Biochemist: The target is the polymerase nucleotidyl transferase domain-containing protein from unclassified Betaproteobacteria, and the binder is a nanobody. Both chains are numbered sequentially from their first residue, not by an antibody scheme.
Target sequence: MATDIVPIIAKMVRRIVRSCSPEKVILFGSHATGRADSDSDVDLLVVMKAVKSKARQEVALRMALRDFAIPKDIVVTTAEEFEWRKNVAGTIERPADRYGQVLYEKG
Starting nanobody sequence: QVQLVESGGGLVQPGGSLRLSCAASRSLDSFYSVGWYRQAPGKERESVASHYFDGSTSYADSVKGRFTISRDNAKNTVYLQMNSLKPEDTAVYYCTTLDLSTLQRSWGQGTQVTVSS

The predicted pose of the binder on its target:
């Protein structure tokens, strides 16, 4: 890839952590599996302890990251949902758990 | 490709201390994160301590206040100081790194820590 995307991903993850203090941030999708091309989204799953509205939190994170000029997809889940959904076919949490790269994890 | 070599494991009494070392074949500044995971028999591997490229650290709740991650850049070495050890800390401890450029994870061979009376 002509552009080194990893430093950009690292900066995005740092900003997510500062913005919402997640339990975990997981890179999933084509960038996590090494199948990404130049048009591929950076797919990030943000696992939070609790959230009032996932949709509003996702909008807030997309707004916080708007200055990064790369295609991205931000999905929010809760720690409770992640634990059971990672075992359910058809969820985002399952491939994120199996094939994703954990870029941040609160101790 | 990075090589990670752990050392410092062993048998220790409850309440004792050990210091684990992980020597990396590259500069520590080339990693997004360096850290320690552990795996006890019959359990999933779990994160213990991480040191991120921005200087921040994180710890599992079960080890906070007892374990400290540190590094020596001149020696390309990451340490895990483990104090007040408990039988439930018994596990194989793995050094792990994420490459800053590729986000590829590398693992060491593991070192056994056994806490037993």
């Amino acid at each position: 890839m002509a552009t080194d995307i990893v430093p950009i991903i690292a900066k995005m993850v740092r900003r997510i952590v500062r913005s919402c203090s997640p339990e975990k941030v997981i890179l999933f999708g084509s960038h996590a599996t090494g199948r990404a091309d130049s048009d591929s989204d950076v797919d990030l799953l943000v696992v939070m302890k609790a959230v009032k509205s996932k949709a509003r939190q996702e909008v807030a994170l997309r707004m916080a990251l708007r200055d990064f000029a790369i295609p991205k997809d931000i999905v929010v889940t809760t720690a409770e949902e992640f634990e059971w959904r990672k075992n359910v076919a058809g969820t985002i949490e399952r491939p994120a758990d199996r094939y994703g790269q954990v870029l941040y994890e609160k101790g | 490709q990075v090589q990670l070599v752990e050392s410092g494991g062993g048998l220790v009494q409850p309440g004792g201390s050990l210091r684990l070392s992980c020597a990396a074949s590259r500069s520590l500044d080339s990693f997004y994160s360096v850290g320690w995971y552990r795996q006890a028999p019959g359990k999933e591997r779990e994160s213990v301590a991480s040191h991120y490229f921005d200087g921040s650290t994180s710890y599992a709740d079960s080890v906070k206040g007892r374990f400290t991650i540190s590094r020596d850049n001149a020696k390309n070495t990451v340490y895990l100081q483990m104090n007040s050890l408990k039988p439930e800390d018994t596990a194989v401890y793995y050094c792990t790194t994420l490459d800053l450029s590729t986000l590829q994870r590398s693992w060491g061979q593991g070192t056994q820590v056994t806490v037993s009376s």

Structural biologist: Every structure and every verdict here is computed; predicted interface scores, not measured affinities, decide what counts as stronger or weaker.

Biochemist: Start with L98T in CDR3. Is the predicted binding tighter or looser?

Structural biologist: Looser, by prediction, so the starting nanobody remains the working design. The binder's L98 packs against the target's L103, one greasy side chain on another. With T98 the model doesn't settle on an arrangement clear enough to read contacts from. Threonine is smaller and more polar, so it may suit that leucine less well, but that is only an inference.

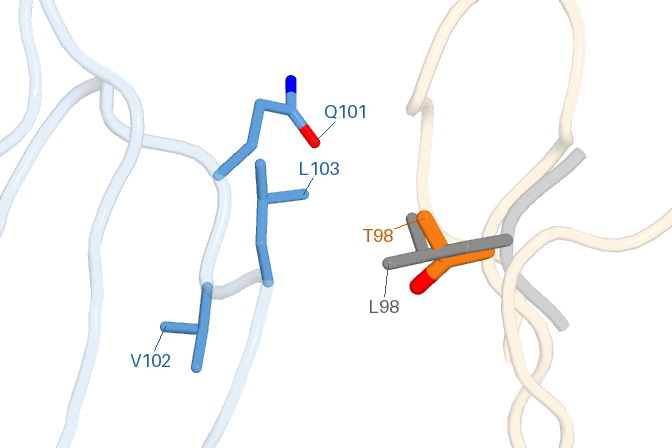
Close-up of L98T, with the old side chain in gray, the new one in orange and target residues Q101, V102 and L103 in blue. Throughout, dashed lines are the polar contacts of just the one model drawn; a bond that most other predictions lack is treated as absent in the text.

Biochemist: Next, S56Y in CDR2. Is it predicted to strengthen how the binder holds onto the target?

Structural biologist: Yes, predicted binding strengthens, and S56Y is carried into the working design. S56 hardly reaches the target's R14, whereas Y56 lies against it. The likely gain is size: a broad aromatic ring can cover an arginine's long side chain in a way serine can't. It isn't free, because the hydrogen bond from S58 to the backbone of E105 disappears, as does a backbone-to-backbone one between Y59 and G107.

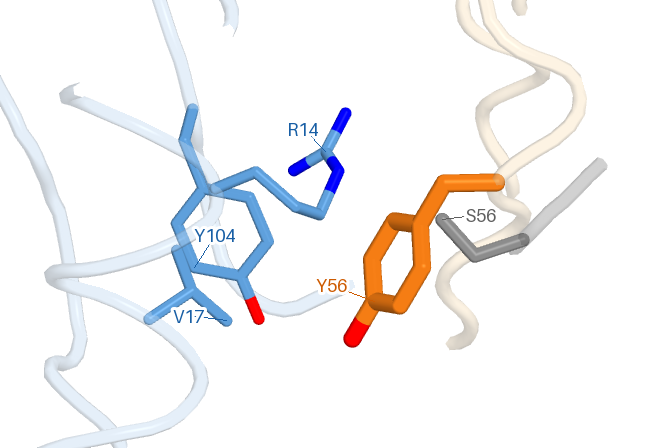
Close-up of S56Y, with target residues R14, V17 and Y104.

Biochemist: Now two CDR2 substitutions together, S50H and Y59H. Pick the right word for the predicted binding: stronger or weaker?

Structural biologist: Neither; the prediction is about equal, and the working design stays as it was. Both positions are marginal before and after. S50 grazes G107 and H50 grazes E105, while residue 59 stays at the edge of K106 and G107 as either tyrosine or histidine. Some neighbors do gain contacts: Y52 and S58 each hydrogen-bond to the backbone of E105, and Y56 now packs on Y104. Those gains don't show up in the overall prediction, and the contacts don't say why.

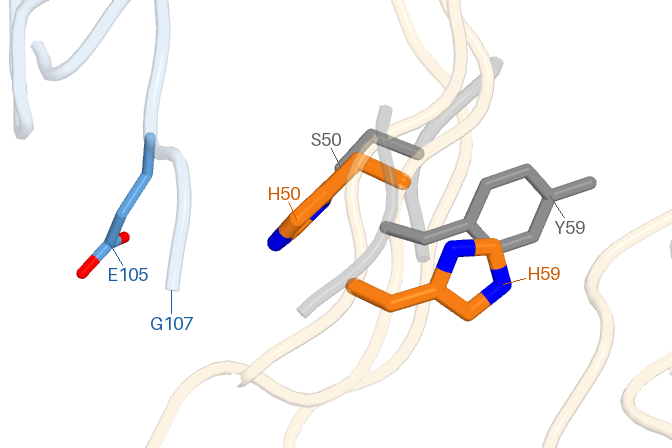
Close-up of S50H and Y59H, with target residues E105 and G107.

Biochemist: Then Y32M in CDR1 with Y52N in CDR2. Is that pair something I'd regret ordering, going by predicted binding?

Structural biologist: Probably; predicted binding gets much worse, and neither substitution is kept. In the working design, Y32 packs on A10 and the target's L103 and hydrogen-bonds to the backbone of that leucine. Y52 packs on Y104. The pair removes two aromatic rings at once, which may be more than the interface can spare. The variant's own contacts can't be read with confidence, and the pair doesn't show which loss matters more.

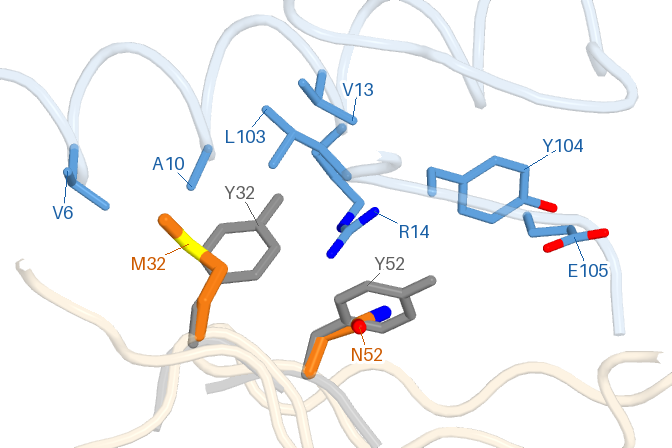
Close-up of Y32M and Y52N laid onto the earlier design's pose, with target residues V6, A10, V13, R14, L103, Y104 and E105.

Biochemist: Y32W keeps an aromatic ring in CDR1, and it comes with Y56S in CDR2. Tighter or looser predicted binding?

Structural biologist: Much looser, according to the model, so the working design still has tyrosine at both positions. Y56S gives up the ring that packs on R14, and serine is the residue S56Y replaced to advantage. Y32W swaps a tyrosine that both packs and hydrogen-bonds for a bulkier side chain. Neither new residue has a reliable placement. The loss at 56 probably contributes, but this design can't say how much belongs to the tryptophan.

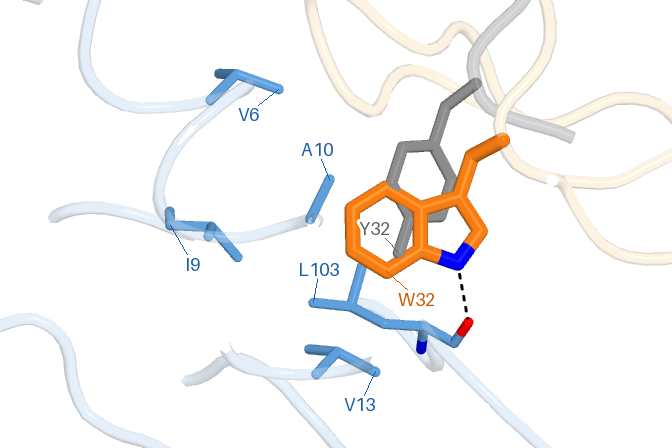
Close-up of Y32W, with target residues V6, I9, A10, V13 and L103.

Biochemist: Take position 56 alone, then: Y56N. Is it predicted to strengthen the binder's hold?

Structural biologist: No, predicted binding gets far weaker, and Y56 stays. This is a clean test, with nothing else changed. Asparagine is polar and small, with no ring to lay against R14, and the model finds no dependable placement for it. Together with the gain from S56Y, it suggests that the tyrosine's broad surface is what counts at this position.

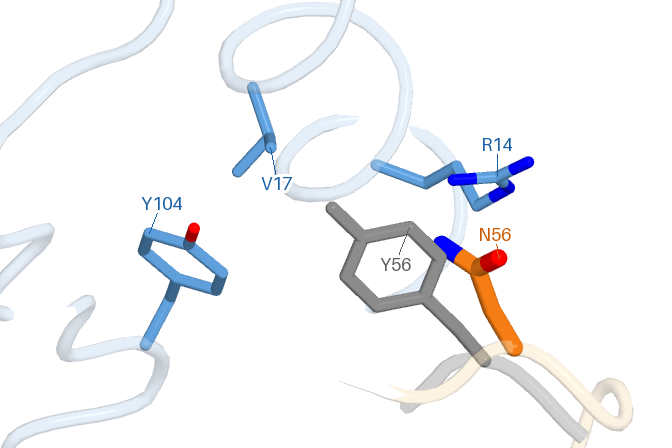
Close-up of Y56N, with target residues R14, V17 and Y104.

Biochemist: F53Y, also in CDR2, adds just a hydroxyl to a ring. Stronger or weaker predicted binding?

Structural biologist: Stronger, by prediction, and F53Y joins the working design. F53 packs on A10, and Y53 does the same, so the hydrophobic contact survives. The listed gain is next door, where the side chain of S50 now hydrogen-bonds to the backbone of G107. The added hydroxyl may simply be at ease at a partly polar edge, but the contacts show no bond made by it.

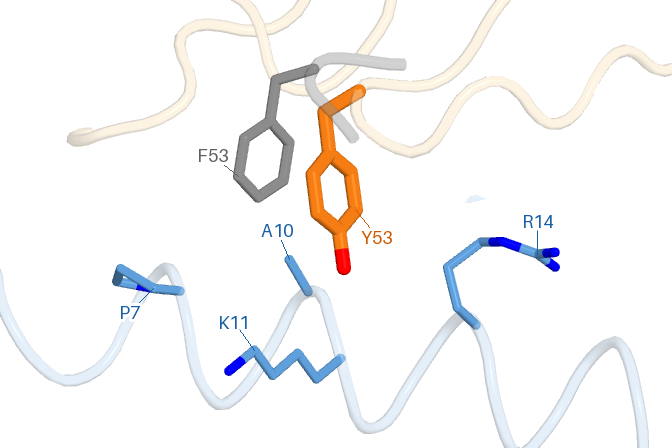
Close-up of F53Y, with target residues P7, A10, K11 and R14.

Biochemist: Back to CDR3 with L98A. Would I regret ordering it, on predicted binding?

Structural biologist: Not really; predicted binding is essentially unchanged, so there is no reason to carry it forward. L98 packs on the target's L103, and A98 has no steady contact with the target at all. That contact therefore looks dispensable in this background. It also means lost packing alone can't explain why L98T did worse; that comparison was made before Y56 and Y53 were in place, and the contacts leave the difference open.

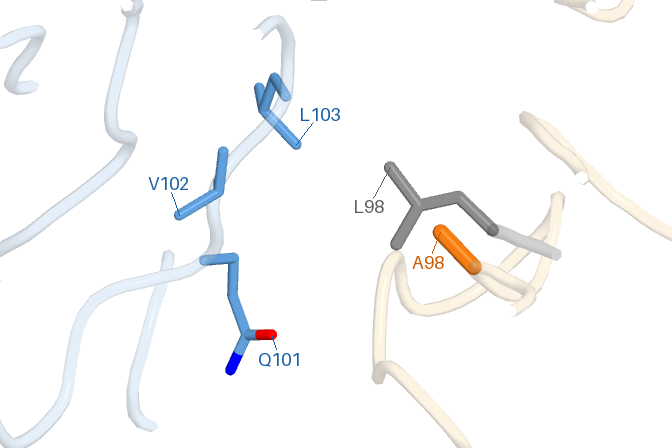
Close-up of L98A, with target residues Q101, V102 and L103.

Biochemist: Y53D puts an acid in CDR2, near a basic residue. Tighter or looser predicted binding?

Structural biologist: Looser, the model says, and Y53 is retained. D53 does form a salt bridge with R14, but the binder's D54 already makes one. In exchange, the packing of residue 53 on A10 is lost, and so is Y56's packing on R14. A second acid seems a poor trade for those two aromatic contacts.

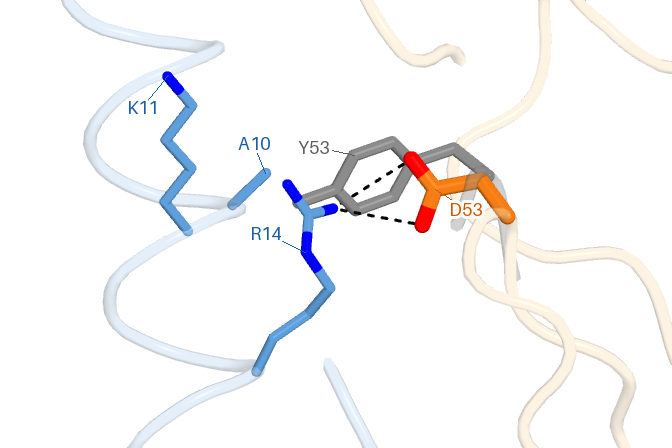
Close-up of Y53D, with target residues A10, K11 and R14.

Biochemist: And if the existing acid goes, with D54S? Is that predicted to strengthen the hold on the target?

Structural biologist: No, predicted binding becomes much weaker, so D54 stays. D54 packs on R14 and forms a salt bridge with it; S54 only grazes the arginine. Serine carries no charge, so the simplest inference is that losing the ion pair hurts. Contacts with G107 from S47 and S50 vanish too, and a regained hydrogen bond from S58 to the backbone of E105 doesn't make up for it.

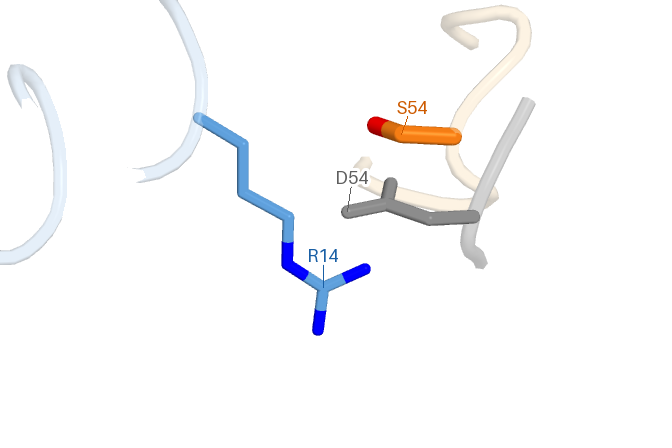
Close-up of D54S, with target residue R14.

Biochemist: Two CDR3 substitutions next, L98Q and L103F. Stronger or weaker predicted binding?

Structural biologist: Stronger, as predicted, and both enter the working design. The binder's L103 packs on V6 and the target's own L103. F103 keeps those and also reaches I9, L27 and Q101, as a larger, aromatic side chain plausibly would in a hydrophobic pocket. Q98 gives up leucine's packing, but its side chain hydrogen-bonds to the backbone of V102. They arrive together, so the credit can't be divided.

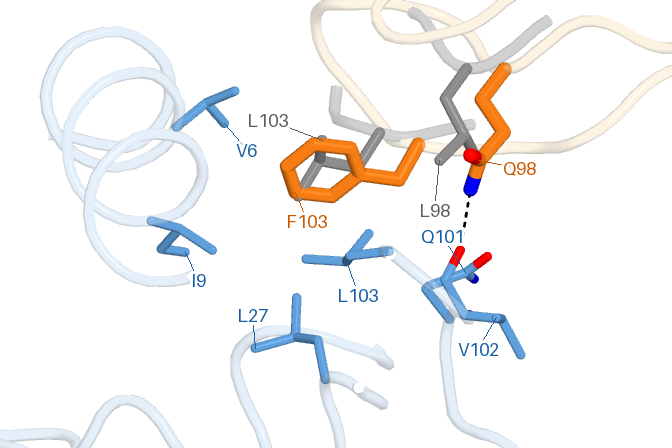
Close-up of L98Q and L103F, with target residues V6, I9, L27, Q101, V102 and L103.

Biochemist: Y32F in CDR1 removes only a hydroxyl. A regrettable order, on predicted binding?

Structural biologist: Probably; predicted binding gets worse, and Y32 is kept. F32 still packs on A10 and the target's L103, and adds V6. What it can't do is make the hydrogen bond to the backbone of L103, which needs tyrosine's hydroxyl. That is the likeliest reason, although S47 and S50 also lose their contacts with G107. Y52 picks up a hydrogen bond to the backbone of L103, which evidently isn't enough.

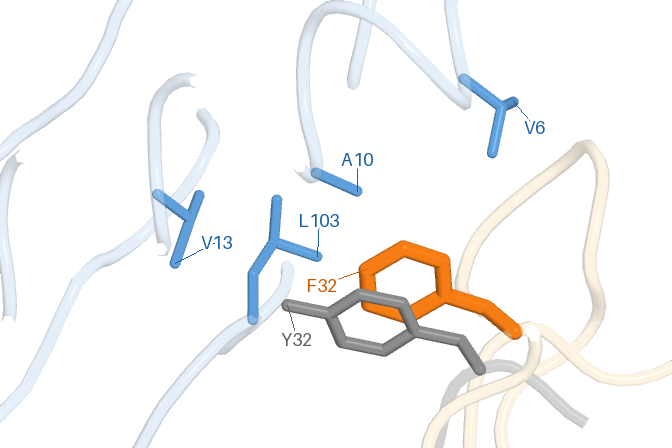
Close-up of Y32F, with target residues V6, A10, V13 and L103.

Biochemist: Y32F again, now with F103G in CDR3. Tighter or looser predicted binding?

Structural biologist: Far looser in the prediction, and the working design is unchanged. Y32F alone costs less than this, so the extra damage seems to come with F103G. Glycine has no side chain to fill the space where F103 meets V6, I9, L27, Q101 and L103 of the target. The variant's contacts are too uncertain to read, so that rests on what was removed.

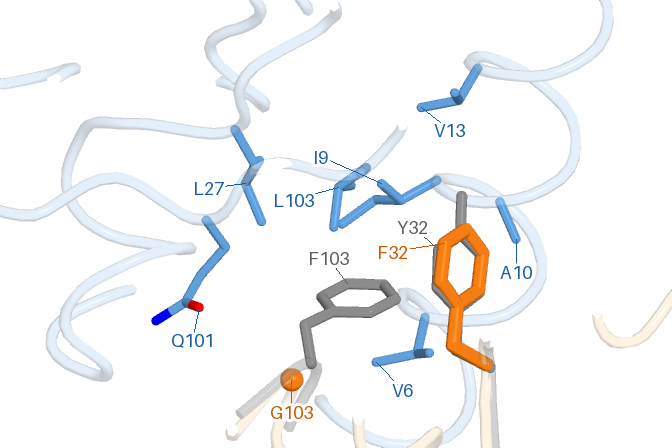
Close-up of Y32F and F103G laid onto the earlier design's pose, with target residues V6, I9, A10, V13, L27, Q101 and L103.

Biochemist: Y32L in CDR1 with S101M in CDR3: is the pair predicted to strengthen the grip?

Structural biologist: No, predicted binding is much weaker, and neither is carried forward. L32 still packs on the target's L103 but loses A10 and the hydrogen bond, since leucine has no hydroxyl. M101 gains little, brushing T3 and V6 where S101 brushed V6 alone. S47 also stops packing on E105. The loss of Y32 is the more obvious suspect, though the pair doesn't prove it.

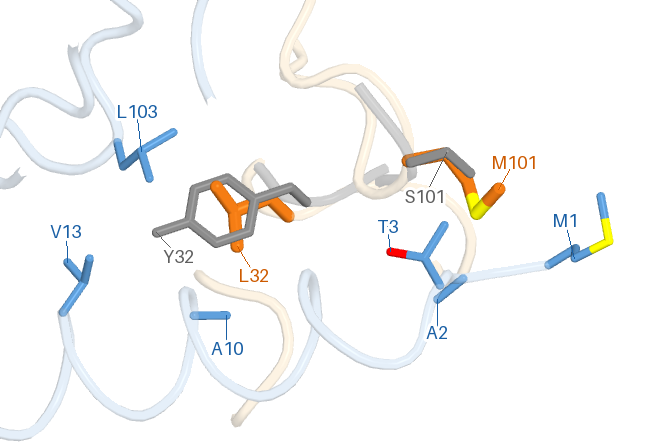
Close-up of Y32L and S101M, with target residues M1, A2, T3, A10, V13 and L103.

Biochemist: Now Y53F in CDR2 and F103L in CDR3, each restoring the starting residue. Stronger or weaker predicted binding?

Structural biologist: Weaker, by prediction, so Y53 and F103 both stay. F53 still packs on A10. L103 keeps V6, Q101 and the target's L103 but loses I9 and L27, as a smaller side chain might. Y32 also stops packing on A10. The result agrees with the earlier gains at both positions without separating them.

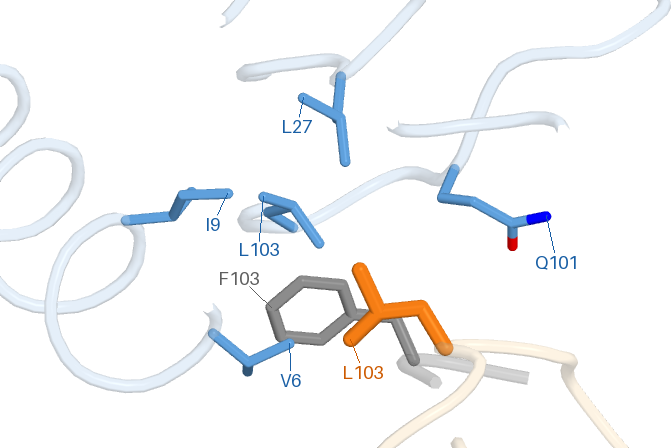
Close-up of F103L, with target residues V6, I9, L27, Q101 and L103.

Biochemist: V34M in CDR1 with L100K in CDR3. Would I regret ordering that pair, on predicted binding?

Structural biologist: No, predicted binding improves, and both substitutions are carried forward. The contacts don't really explain it. Residue 34 has no steady contact with the target as valine or methionine, and residue 100 only skims V6 as leucine or lysine. The one listed gain is a backbone-to-backbone hydrogen bond between S50 and G107. I'd leave the cause open.

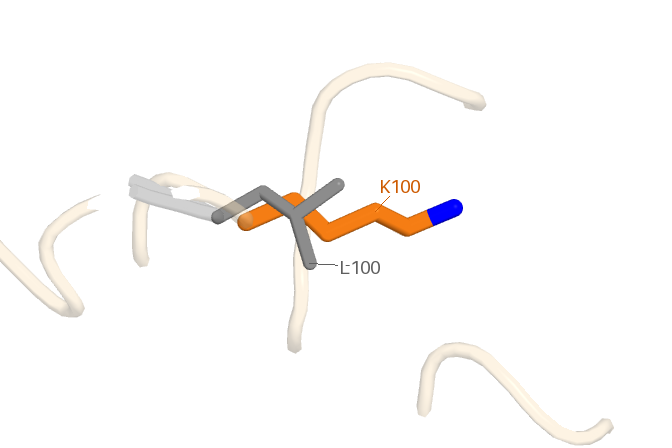
Close-up of L100K, with no target residue close enough to be drawn.

Biochemist: So which design is the overall best?

Structural biologist: This last one, predicted to bind far better than the starting nanobody. It carries V34M, F53Y, S56Y, L98Q, L100K and L103F.
Final nanobody sequence: QVQLVESGGGLVQPGGSLRLSCAASRSLDSFYSMGWYRQAPGKERESVASHYYDGYTSYADSVKGRFTISRDNAKNTVYLQMNSLKPEDTAVYYCTTQDKSTFQRSWGQGTQVTVSS

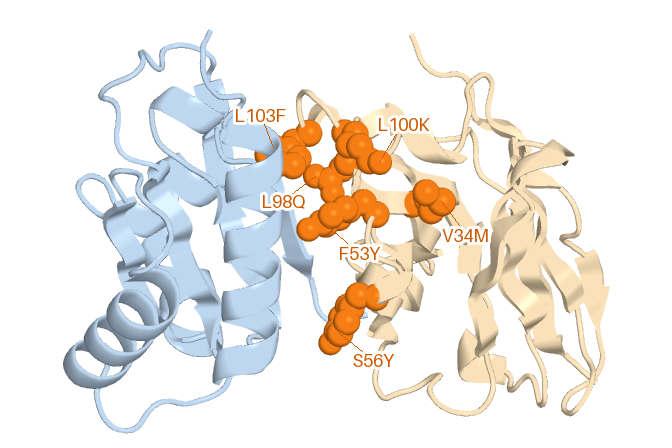
The whole final complex, with the target in pale blue, the binder in pale orange and the side chains that differ from the start as orange spheres.

Biochemist: What does this target want from a binder, then?

Structural biologist: The predictions favor four things. First, meet R14 with both an acid and an aromatic ring. D54 supplies the charge, and Y56 supplies the surface; serine fails at 54, and asparagine fails at 56. Adding another acid at 53 doesn't help, because that position does better with a ring on A10, and tyrosine is favored over phenylalanine there.

Second, fill the hydrophobic pocket formed by V6, I9, L27 and the target's L103. A large aromatic at 103 looks best, leucine looks second best, and glycine looks very poor, though every test there came with another substitution.

Third, keep tyrosine at 32. It packs and hydrogen-bonds, and phenylalanine, which only packs, is predicted to be weaker. Methionine, tryptophan and leucine also did badly, but always in company.

Fourth, use the exposed backbone from V102 to G107. Y52, S47, S50 and S58 all hydrogen-bond to it in the final model, and Q98 does so at V102. Position 98 is fairly tolerant: alanine is neutral, glutamine came in with a gain it shares with F103, and only threonine looked worse.

Biochemist: And what should I avoid?

Structural biologist: Small or polar replacements for the key aromatics, and losing the acid opposite R14. Treat M34 and K100 as useful but unexplained, since they were only tried together.